What a Small Helical Binder Needs on the Surface of Tdi1

The surface of the target covered by this binder was a mixed patch: one helix, pieces of strand and nearby loops, with greasy side chains set among charged and polar ones. The target was a Tdi1 domain-containing protein from bacteria, an immunity protein of the type VI secretion system. The structures and outcomes described here were all computed; nothing was measured at the bench.

Target sequence: GYCNGLFKLINPSDYQDVINSCYEKEDDKSFLPFMCTAFGDVFAYVKNPRLNNYVVYLNVRYGTYLILPANLRAIFNKVMVNQSFLKGWFDLENYPVIQEKLGTPDYDECFGYSLLLAMGGSEDIENIKIVKTIPYIDICTQTIGEFEVADKY

Starting binder sequence: SRSFAEASGESAFERALREFYESMNFDPEEFVQLYLDLQERVAELEEEDAEDESGGGGERRRRRKRLKKYKQMLEVMREMLEELKKKQ

Here is the predicted structure of the unmutated complex.
């Protein structure tokens, strides 16, 4: 993992079905999820034969997405080493506190919200548990529906 | 809905819900409180939906689909509570 476990590479076949419906798809686009966060958010390559390929960041906690360049080095430089981006989008300031109190999730686990944020759940640590990532993402995407574009960082 | 959609969608949703709640390792009192919180939220949303006739057809349809999912969550949680009671 990267950034003390905040990011991890994933097997695309395990995640593809659970993110398939949450992002507005053009008829010929396809997703290839390749990385996720400790909060269950997903990065996926998107092939778009009519436009340039890109990466979508799918924030399952809030039901939002952000478009990023289709370049692993650019993603690394923009996201994973950029402290302002990490703090703003990935809750970098709270992550160490959550990890210290709850422990480190296993590879197939993440920090999830017991009462989902979309349902009115609190962002407080008392509403956070270690959960299995795939079921959690599945619940988030099915209850939220299509994600909305996030404001630029 | 078609049986194909039902077999692929709703059955998978219920399995995901059970795995999600089971992975949290709640004590029974926490799980009861979570159920009651969700029940209250669903009741609030039902009241809001009944009072809001002004939304577009697409927006109302989307809101009602979410409400249907929340009600499915409540039913699964109720079943899990009954299962916990039998283990005592």
């Amino acid at each position: 993992g990267y950034c003390n476990g905040l990011f991890k590479l994933i097997n695309p076949s395990d995640y593809q079905d659970v993110i398939n419906s949450c992002y507005e798809k053009e008829d010929d686009k396809s997703f290839l999820p390749f990385m996720c966060t400790a909060f269950g958010d997903v990065f996926a390559y998107v092939k778009n034969p009519r436009l340039n390929n890109y990466v979508v960041y799918l924030n399952v906690r809030y039901g939002t997405y952000l478009i990023l360049p289709a370049n692993l080095r650019a993603i690394f430089n923009k996201v994973m080493v950029n402290q302002s981006f990490l703090k703003g989008w990935f809750d970098l300031e709270n992550y160490p506190v959550i990890q210290e109190k709850l422990g480190t999730p296993d590879y197939d686990e993440c920090f999830g919200y017991s009462l989902l944020l979309a349902m009115g759940g609190s962002e407080d640590i008392e509403n956070i548990k270690i959960v299995k990532t795939i079921p959690y993402i599945d619940i988030c995407t099915q209850t939220i529906g299509e994600f909305e574009v996030a404001d630029k960082y | 809905s078609r049986s194909f959609a039902e077999a692929s969608g709703e059955s998978a949703f219920e399995r995901a819900l059970r795995e999600f709640y089971e992975s949290m390792n709640f004590d029974p009192e926490e799980f009861v409180q979570l159920y009651l919180d969700l029940q209250e939220r669903v009741a609030e949303l039902e009241e809001e939906d009944a009072e809001d006739e002004s939304g577009g057809g697409g927006e109302r349809r989307r809101r009602r689909k979410r409400l249907k999912k929340y009600k499915q969550m409540l039913e699964v949680m109720r079943e899990m509570l009954e299962e916990l009671k039998k283990k005592q």

On the target, Ile139, Gln142 and Thr143 lay on the helix, Lys129, Val131 and Lys132 on strands, and Ser114, Leu115 and Met119 in loops. The binder was an 88-residue minibinder with three helices. Its helix 1 ran along the target's helix, helix 2 faced the loops, and helix 3 reached both. Each variant below was compared with the current lead, which at first was the starting design.

1. The first variant carried one replacement, L17V, in the middle of binder helix 1. Predicted affinity rose by a large margin, and Val17 became part of the current lead. Leu17 had rested on target Ile139, and Val17 did the same. The only listed change was elsewhere, where the binder's Met73 lost its contact with target Met119. The contacts therefore don't explain the gain, though a slightly smaller greasy side chain may simply have fitted better.

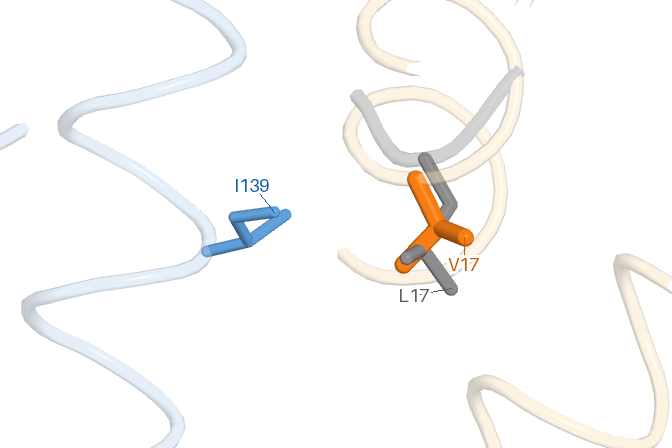
Close-up of L17V beside target Ile139, with the old side chain in gray, the new one in orange and the target's residue in blue. In every panel, a dashed line is a polar contact in that particular model; the text goes by what most predictions agree on, which may be fewer bonds.

2. Next came Y70N, on binder helix 3. It was strongly disfavored by the calculation, so Tyr70 stayed. Tyr70 had lain against target Met119 and Thr143; Asn70 kept only Met119. The binder's Phe13 also lost Thr143, and its Arg62 lost contacts with Glu146 and Glu148 of the target. A new hydrogen bond from binder Tyr21 to the backbone of target Ser114 did not make up for this. The likely reason is that small, polar Asn offers far less surface than an aromatic ring.

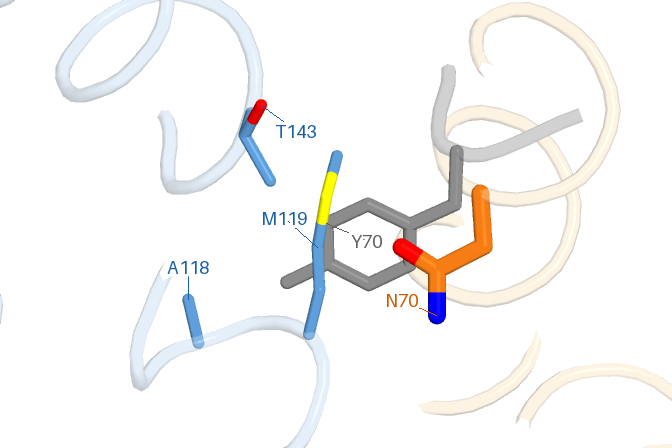
Close-up of Y70N with target residues Ala118, Met119 and Thr143.

3. The third variant joined F13M/A16Q/Y70A, two replacements on helix 1 and one on helix 3. It was expected to be a far weaker binder, and the lead was unchanged. Before the change, Phe13 had covered target Ile139, Gln142 and Thr143, Ala16 had touched Asp138, and Tyr70 had sat on Met119 and Thr143. The variant's placement on the target could not be predicted reliably, so its new contacts can't be read. Nor can the loss be divided among the three.

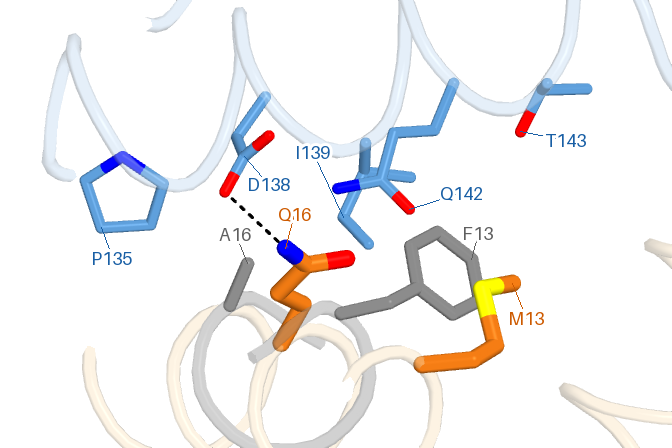
Close-up of A16Q and F13M with target residues Pro135, Asp138, Ile139, Gln142 and Thr143.

4. A12P/F13L/R66M followed, with two replacements near the start of helix 1 and one on helix 3. Together they gave a clear predicted gain, and all three joined Val17 in the current lead. Pro12 made only a marginal contact with target Gln142. Leu13 kept Gln142 but gave up Ile139 and Thr143, while neighboring Ala16 picked up Ile139 and Gln142. Arg66 had bonded to the backbone of target Ile144; Met66 merely grazed Ala118 and Thr143. Binder Ser23 lost its hydrogen bond to the backbone of Lys132, and Glu19 now sat near target Asp138, a like charge. On contacts alone this would not look like progress, and no single replacement can take the credit.

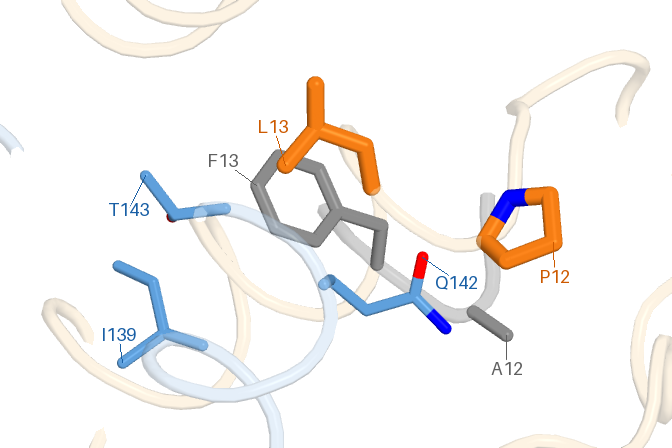
Close-up of F13L and A12P with target residues Ile139, Gln142 and Thr143.

5. Then Y21L, again on helix 1. This was predicted to be strongly deleterious, and Tyr21 was kept. Its side chain had hydrogen-bonded to the backbone of target Ser114 and rested on Ile139. Leu21 made no lasting contact with the target, although binder Arg41 moved onto Met119. Leu has no hydroxyl group, so the loss of that hydrogen bond probably mattered.

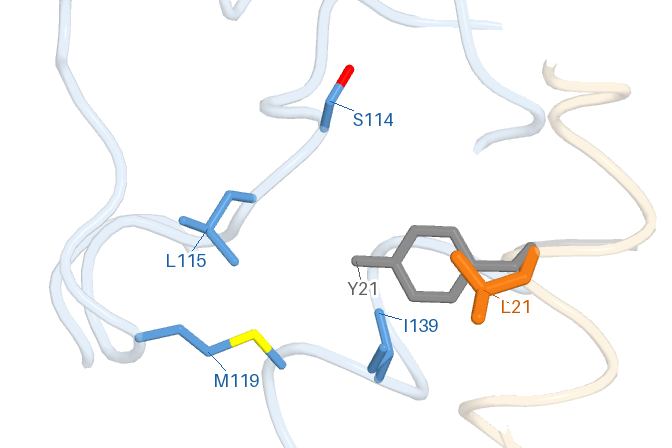
Close-up of Y21L with target residues Ser114, Leu115, Met119 and Ile139.

6. On helix 2, the replacement was L34A. Predicted affinity fell, by a plain rather than a large amount, and Leu34 remained. Leu34 had covered target Ser114 and Leu115, which Ala34 hardly reached. Binder Ser23 gained Pro135 and Met73 gained Ile139, while Tyr21 lost Ile139. The simplest inference is that Ala was too short to fill the space by the loop.

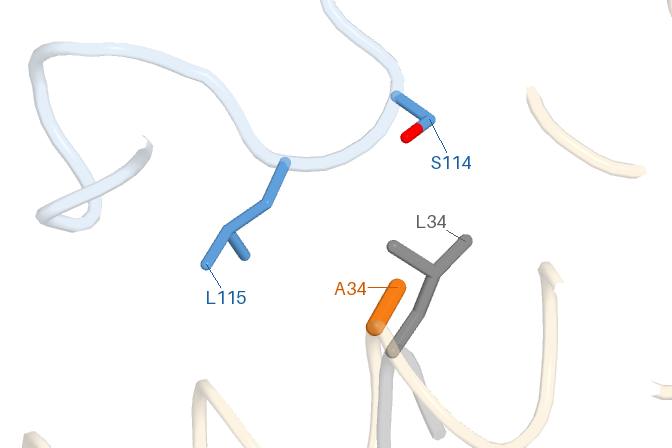
Close-up of L34A with target residues Ser114 and Leu115.

7. Position 17 came up again, this time as V17A. The calculation disfavored it, with a plain predicted loss, and Val17 stayed. Val17 had rested on target Ile139; Ala17 made only slight contact there, even as binder Arg41 gained Met119. Ala probably left too little greasy surface against the isoleucine.

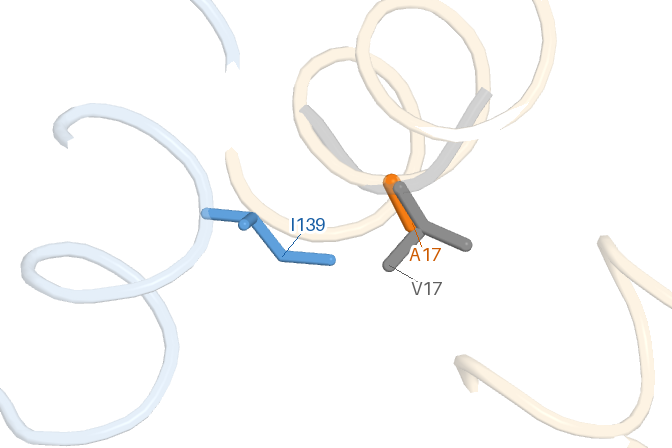
Close-up of V17A with target residue Ile139.

8. R2Y/L34K/G57S put one replacement on helix 2 and two in loops away from the target. The variant was predicted to be about neutral, and the lead was not replaced. Neither the old nor the new residues at 2 and 57 held any steady contact. At 34, Leu had lain on target Ser114 and Leu115, whereas Lys34 hydrogen-bonded to Ser114 and Asn127. Binder Phe20 gained Ser114 and Tyr21 lost Ile139. Lys is long and polar, so its new hydrogen bonds may have offset the lost greasy contact.

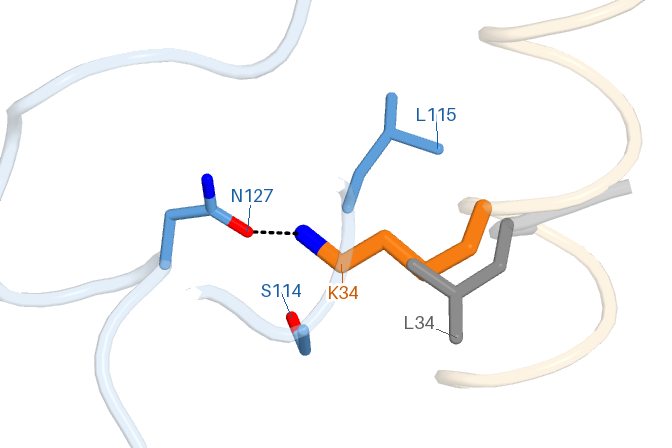
Close-up of L34K with target residues Ser114, Leu115 and Asn127.

9. V17K put a charge in the middle of helix 1. It was expected to be a much weaker binder, and Val17 held its place. The contact with target Ile139 vanished, Lys17 found no steady partner, and the whole binder was predicted to sit differently on the target. A charged side chain was probably a poor match for greasy Ile139.

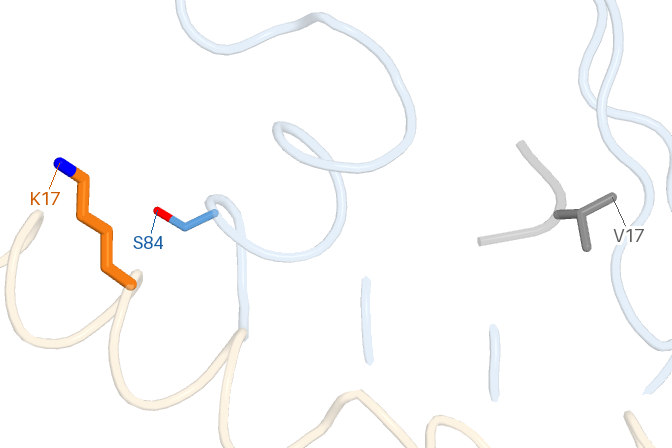
Close-up of V17K near target Ser84, with the old binder laid onto the new pose.

10. R2E/V17F/E19D combined a change in the leading loop with two on helix 1. The result was a large predicted loss, and nothing was carried forward. Residue 2 touched nothing before or after. Phe17 kept Ile139 and added target Met119, while Asp19, like Glu19, left a negative charge near target Asp138. The added contact brought no predicted benefit. Phe may have been too bulky for this spot, but the variant does not isolate it.

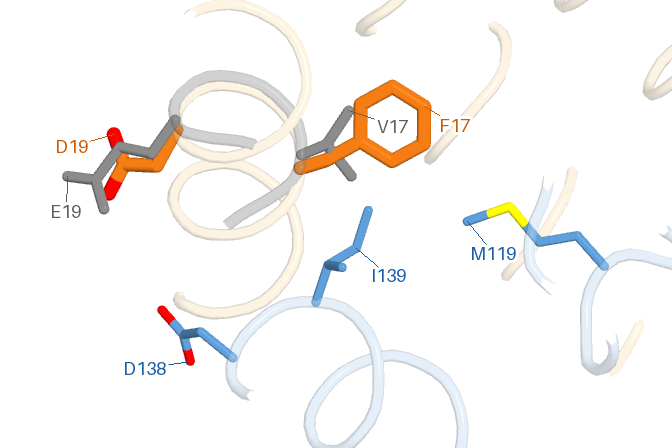
Close-up of V17F and E19D with target residues Met119, Asp138 and Ile139.

11. F20L/L34F/R41E touched helix 1 once and helix 2 twice. Predicted affinity dropped steeply, and the lead stood. Phe20 had spanned target Val131, Pro135, Tyr136 and Ile139, Leu34 had covered Ser114 and Leu115, and Arg41 had only brushed Met119 and Gly120. No dependable placement came out for the variant, so the new contacts are unknown and the blame can't be assigned.

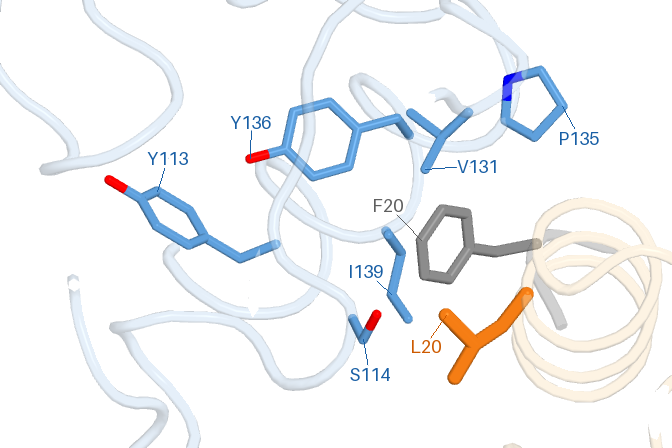
Close-up of F20L with target residues Tyr113, Ser114, Val131, Pro135, Tyr136 and Ile139, the variant laid onto the earlier design's pose.

12. On helix 3, the single replacement was M73S. It was predicted to be highly deleterious, and Met73 was retained. Met73 had lain against target Met119 and Thr143. Ser73 instead hydrogen-bonded to target Tyr65, in a pose that placed the binder elsewhere. Small, polar Ser probably could not replace the greasy contact with Met119.

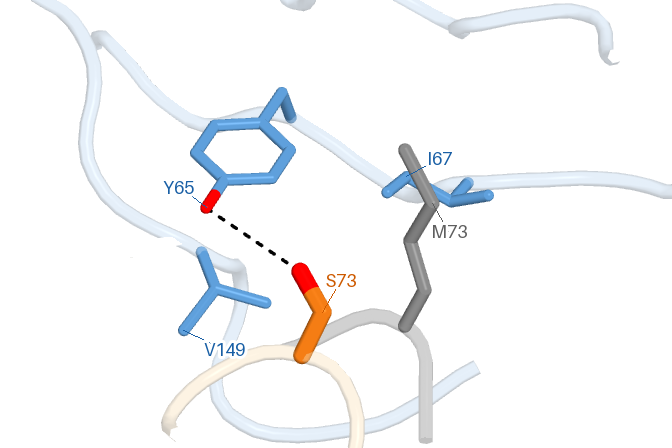
Close-up of M73S with target residues Tyr65, Ile67 and Val149, the old binder laid onto the new pose.

13. V17L returned the original residue to position 17, now among the other accepted changes. The calculation disfavored it, plainly but not severely, and Val17 stayed. Both side chains rested on target Ile139; the one listed difference was that binder Tyr21 lost its own contact with Ile139. Leu is slightly larger than Val, which may have crowded this spot.

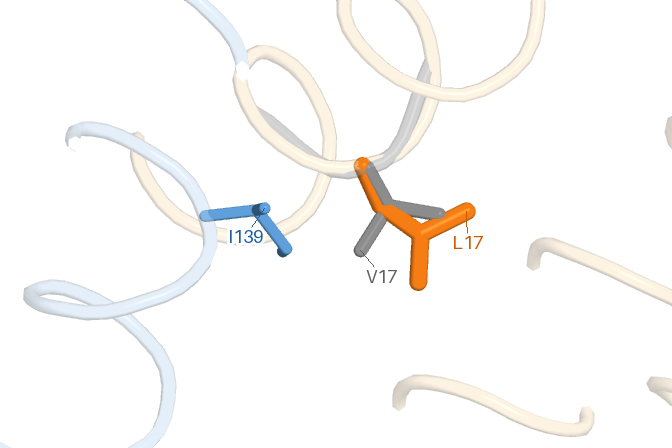
Close-up of V17L with target residue Ile139.

14. S23K/F26K/M66R added three positive charges, at the end of helix 1, in the loop after it and on helix 3. This was expected to be a far weaker binder, and the lead was unchanged. Ser23 had touched target Lys132, Phe26 had covered Ser114 and Lys129, and Met66 had grazed Ala118 and Thr143. The new placement was too uncertain to read. Repulsion from the target's lysines is a reasonable suspicion for the first two, but the three were never separated.

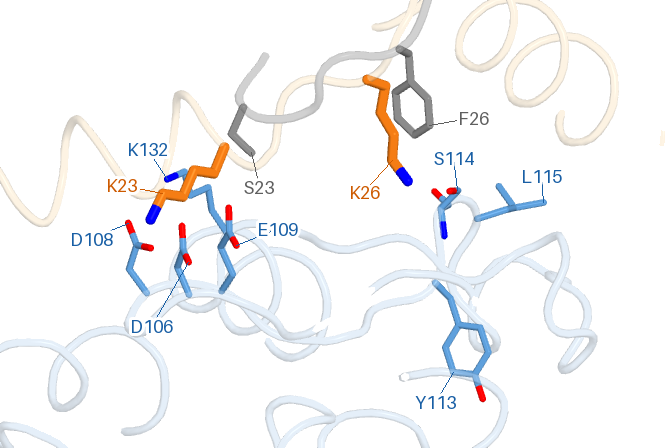
Close-up of S23K and F26K with target residues Asp106, Asp108, Glu109, Tyr113, Ser114, Leu115 and Lys132, the variant laid onto the earlier design's pose.

15. L13F/M24Q/D37W changed helix 1, the loop after it and helix 2. A large predicted loss followed, and all three were dropped. Phe13 kept target Gln142, added Thr143 and gained a hydrogen bond from its own backbone to Gln142. Gln24 kept Val131 but lost Lys129, and Trp37 stayed on Leu115 as Asp37 had. Elsewhere, binder Tyr21 lost Ile139 and Met73 lost Thr143. These mixed changes don't account for so large a drop.

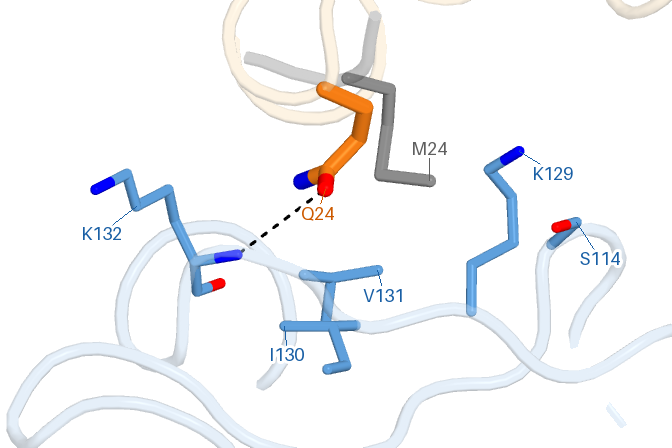
Close-up of M24Q with target residues Ser114, Lys129, Ile130, Val131 and Lys132.

16. P12A/L13M/F26L again paired helix 1 with the loop after it. It was strongly disfavored, and Pro12, Leu13 and Phe26 remained. Ala12 grazed target Gln142 just as Pro12 had, and Met13 added Thr143 to Gln142. Leu26 kept Lys129 but lost Ser114. Binder Arg41 and Arg62 gained polar contacts with Met119 and Glu148, yet Lys69 lost its hydrogen bonds to the backbone of Gln142 and Thr143. That last loss may have contributed, though no one replacement can be blamed.

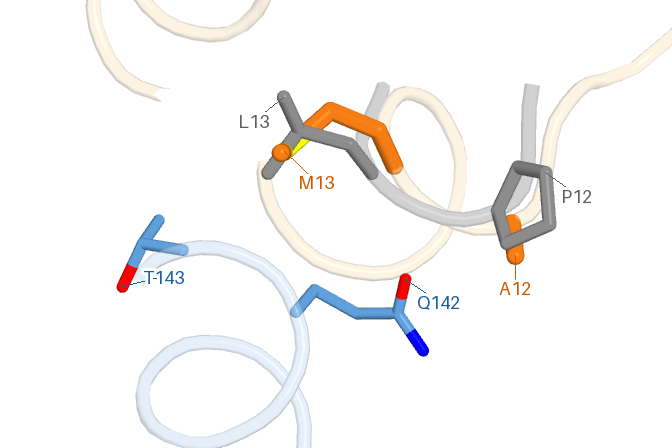
Close-up of L13M and P12A with target residues Gln142 and Thr143.

17. A16E/S23Y/K69L placed two replacements on helix 1 and one on helix 3. Predicted affinity fell sharply, and the lead kept its residues. Ala16 had nestled against target Asp138, Ile139 and Gln142, Ser23 against Lys132, and Lys69 had hydrogen-bonded to the backbone of Gln142 and Thr143. The variant had no reliable predicted pose. Leu69 could not have made those hydrogen bonds with its side chain, which may be part of the story, but the three changes came together.

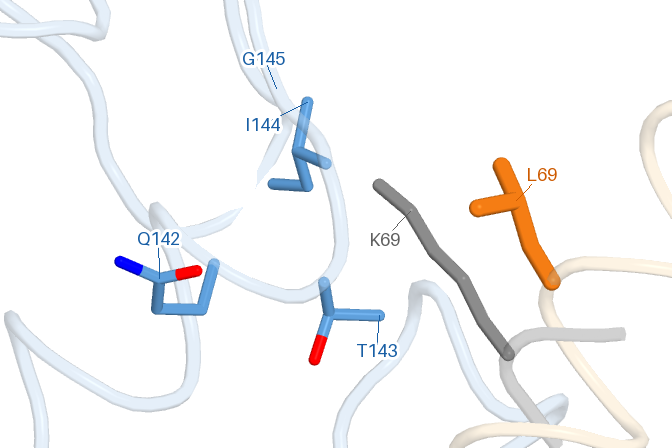
Close-up of K69L with target residues Gln142, Thr143, Ile144 and Gly145, the variant laid onto the earlier design's pose.

The best design overall was therefore the start with A12P/F13L/L17V/R66M, expected to be a much stronger binder than the original.

Best binder sequence: SRSFAEASGESPLERAVREFYESMNFDPEEFVQLYLDLQERVAELEEEDAEDESGGGGERRRRRKMLKKYKQMLEVMREMLEELKKKQ

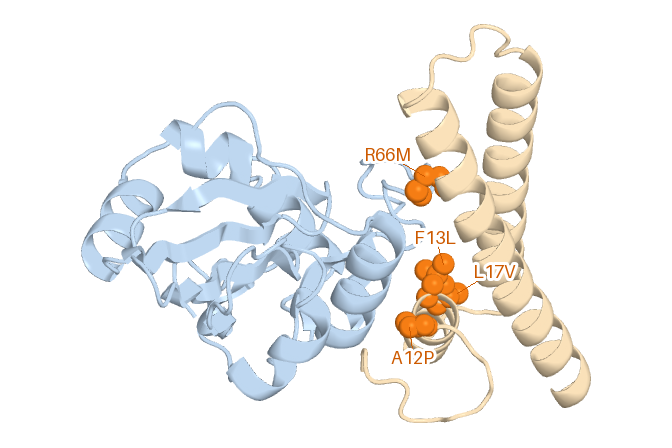
The whole complex, target in pale blue and binder in pale orange, with the side chains that differ from the start as orange spheres.

What, then, did this target want from a binder? The predictions favored a compact, greasy residue at binder position 17, against target Ile139. Val did better than Leu in both comparisons, Ala was too small, and Lys was much worse; Phe also failed, though in company. They favored Tyr at 21, for its hydrogen bond to the backbone of Ser114, and Met at 73, against Met119 and Thr143. Tyr at 70 was clearly preferred to Asn, and a combination containing Ala there failed too.

Position 34 was more forgiving. It needed reach, either greasy, as in Leu, or long and polar, as in Lys, which was neutral in a combination; Ala fell short.

Other lessons are weaker because the edits came together. Leu13, Pro12 and Met66 arrived as a set, and variants that changed any of them did worse. Small Ala16, aromatic Phe20 and Phe26, and Lys69 with its hydrogen bonds all seem worth keeping, since every combination that altered them lost. The predictions advise against placing charge opposite Ile139, trimming the side chains that cover Met119 and Leu115, or trusting an added contact as proof of a better fit.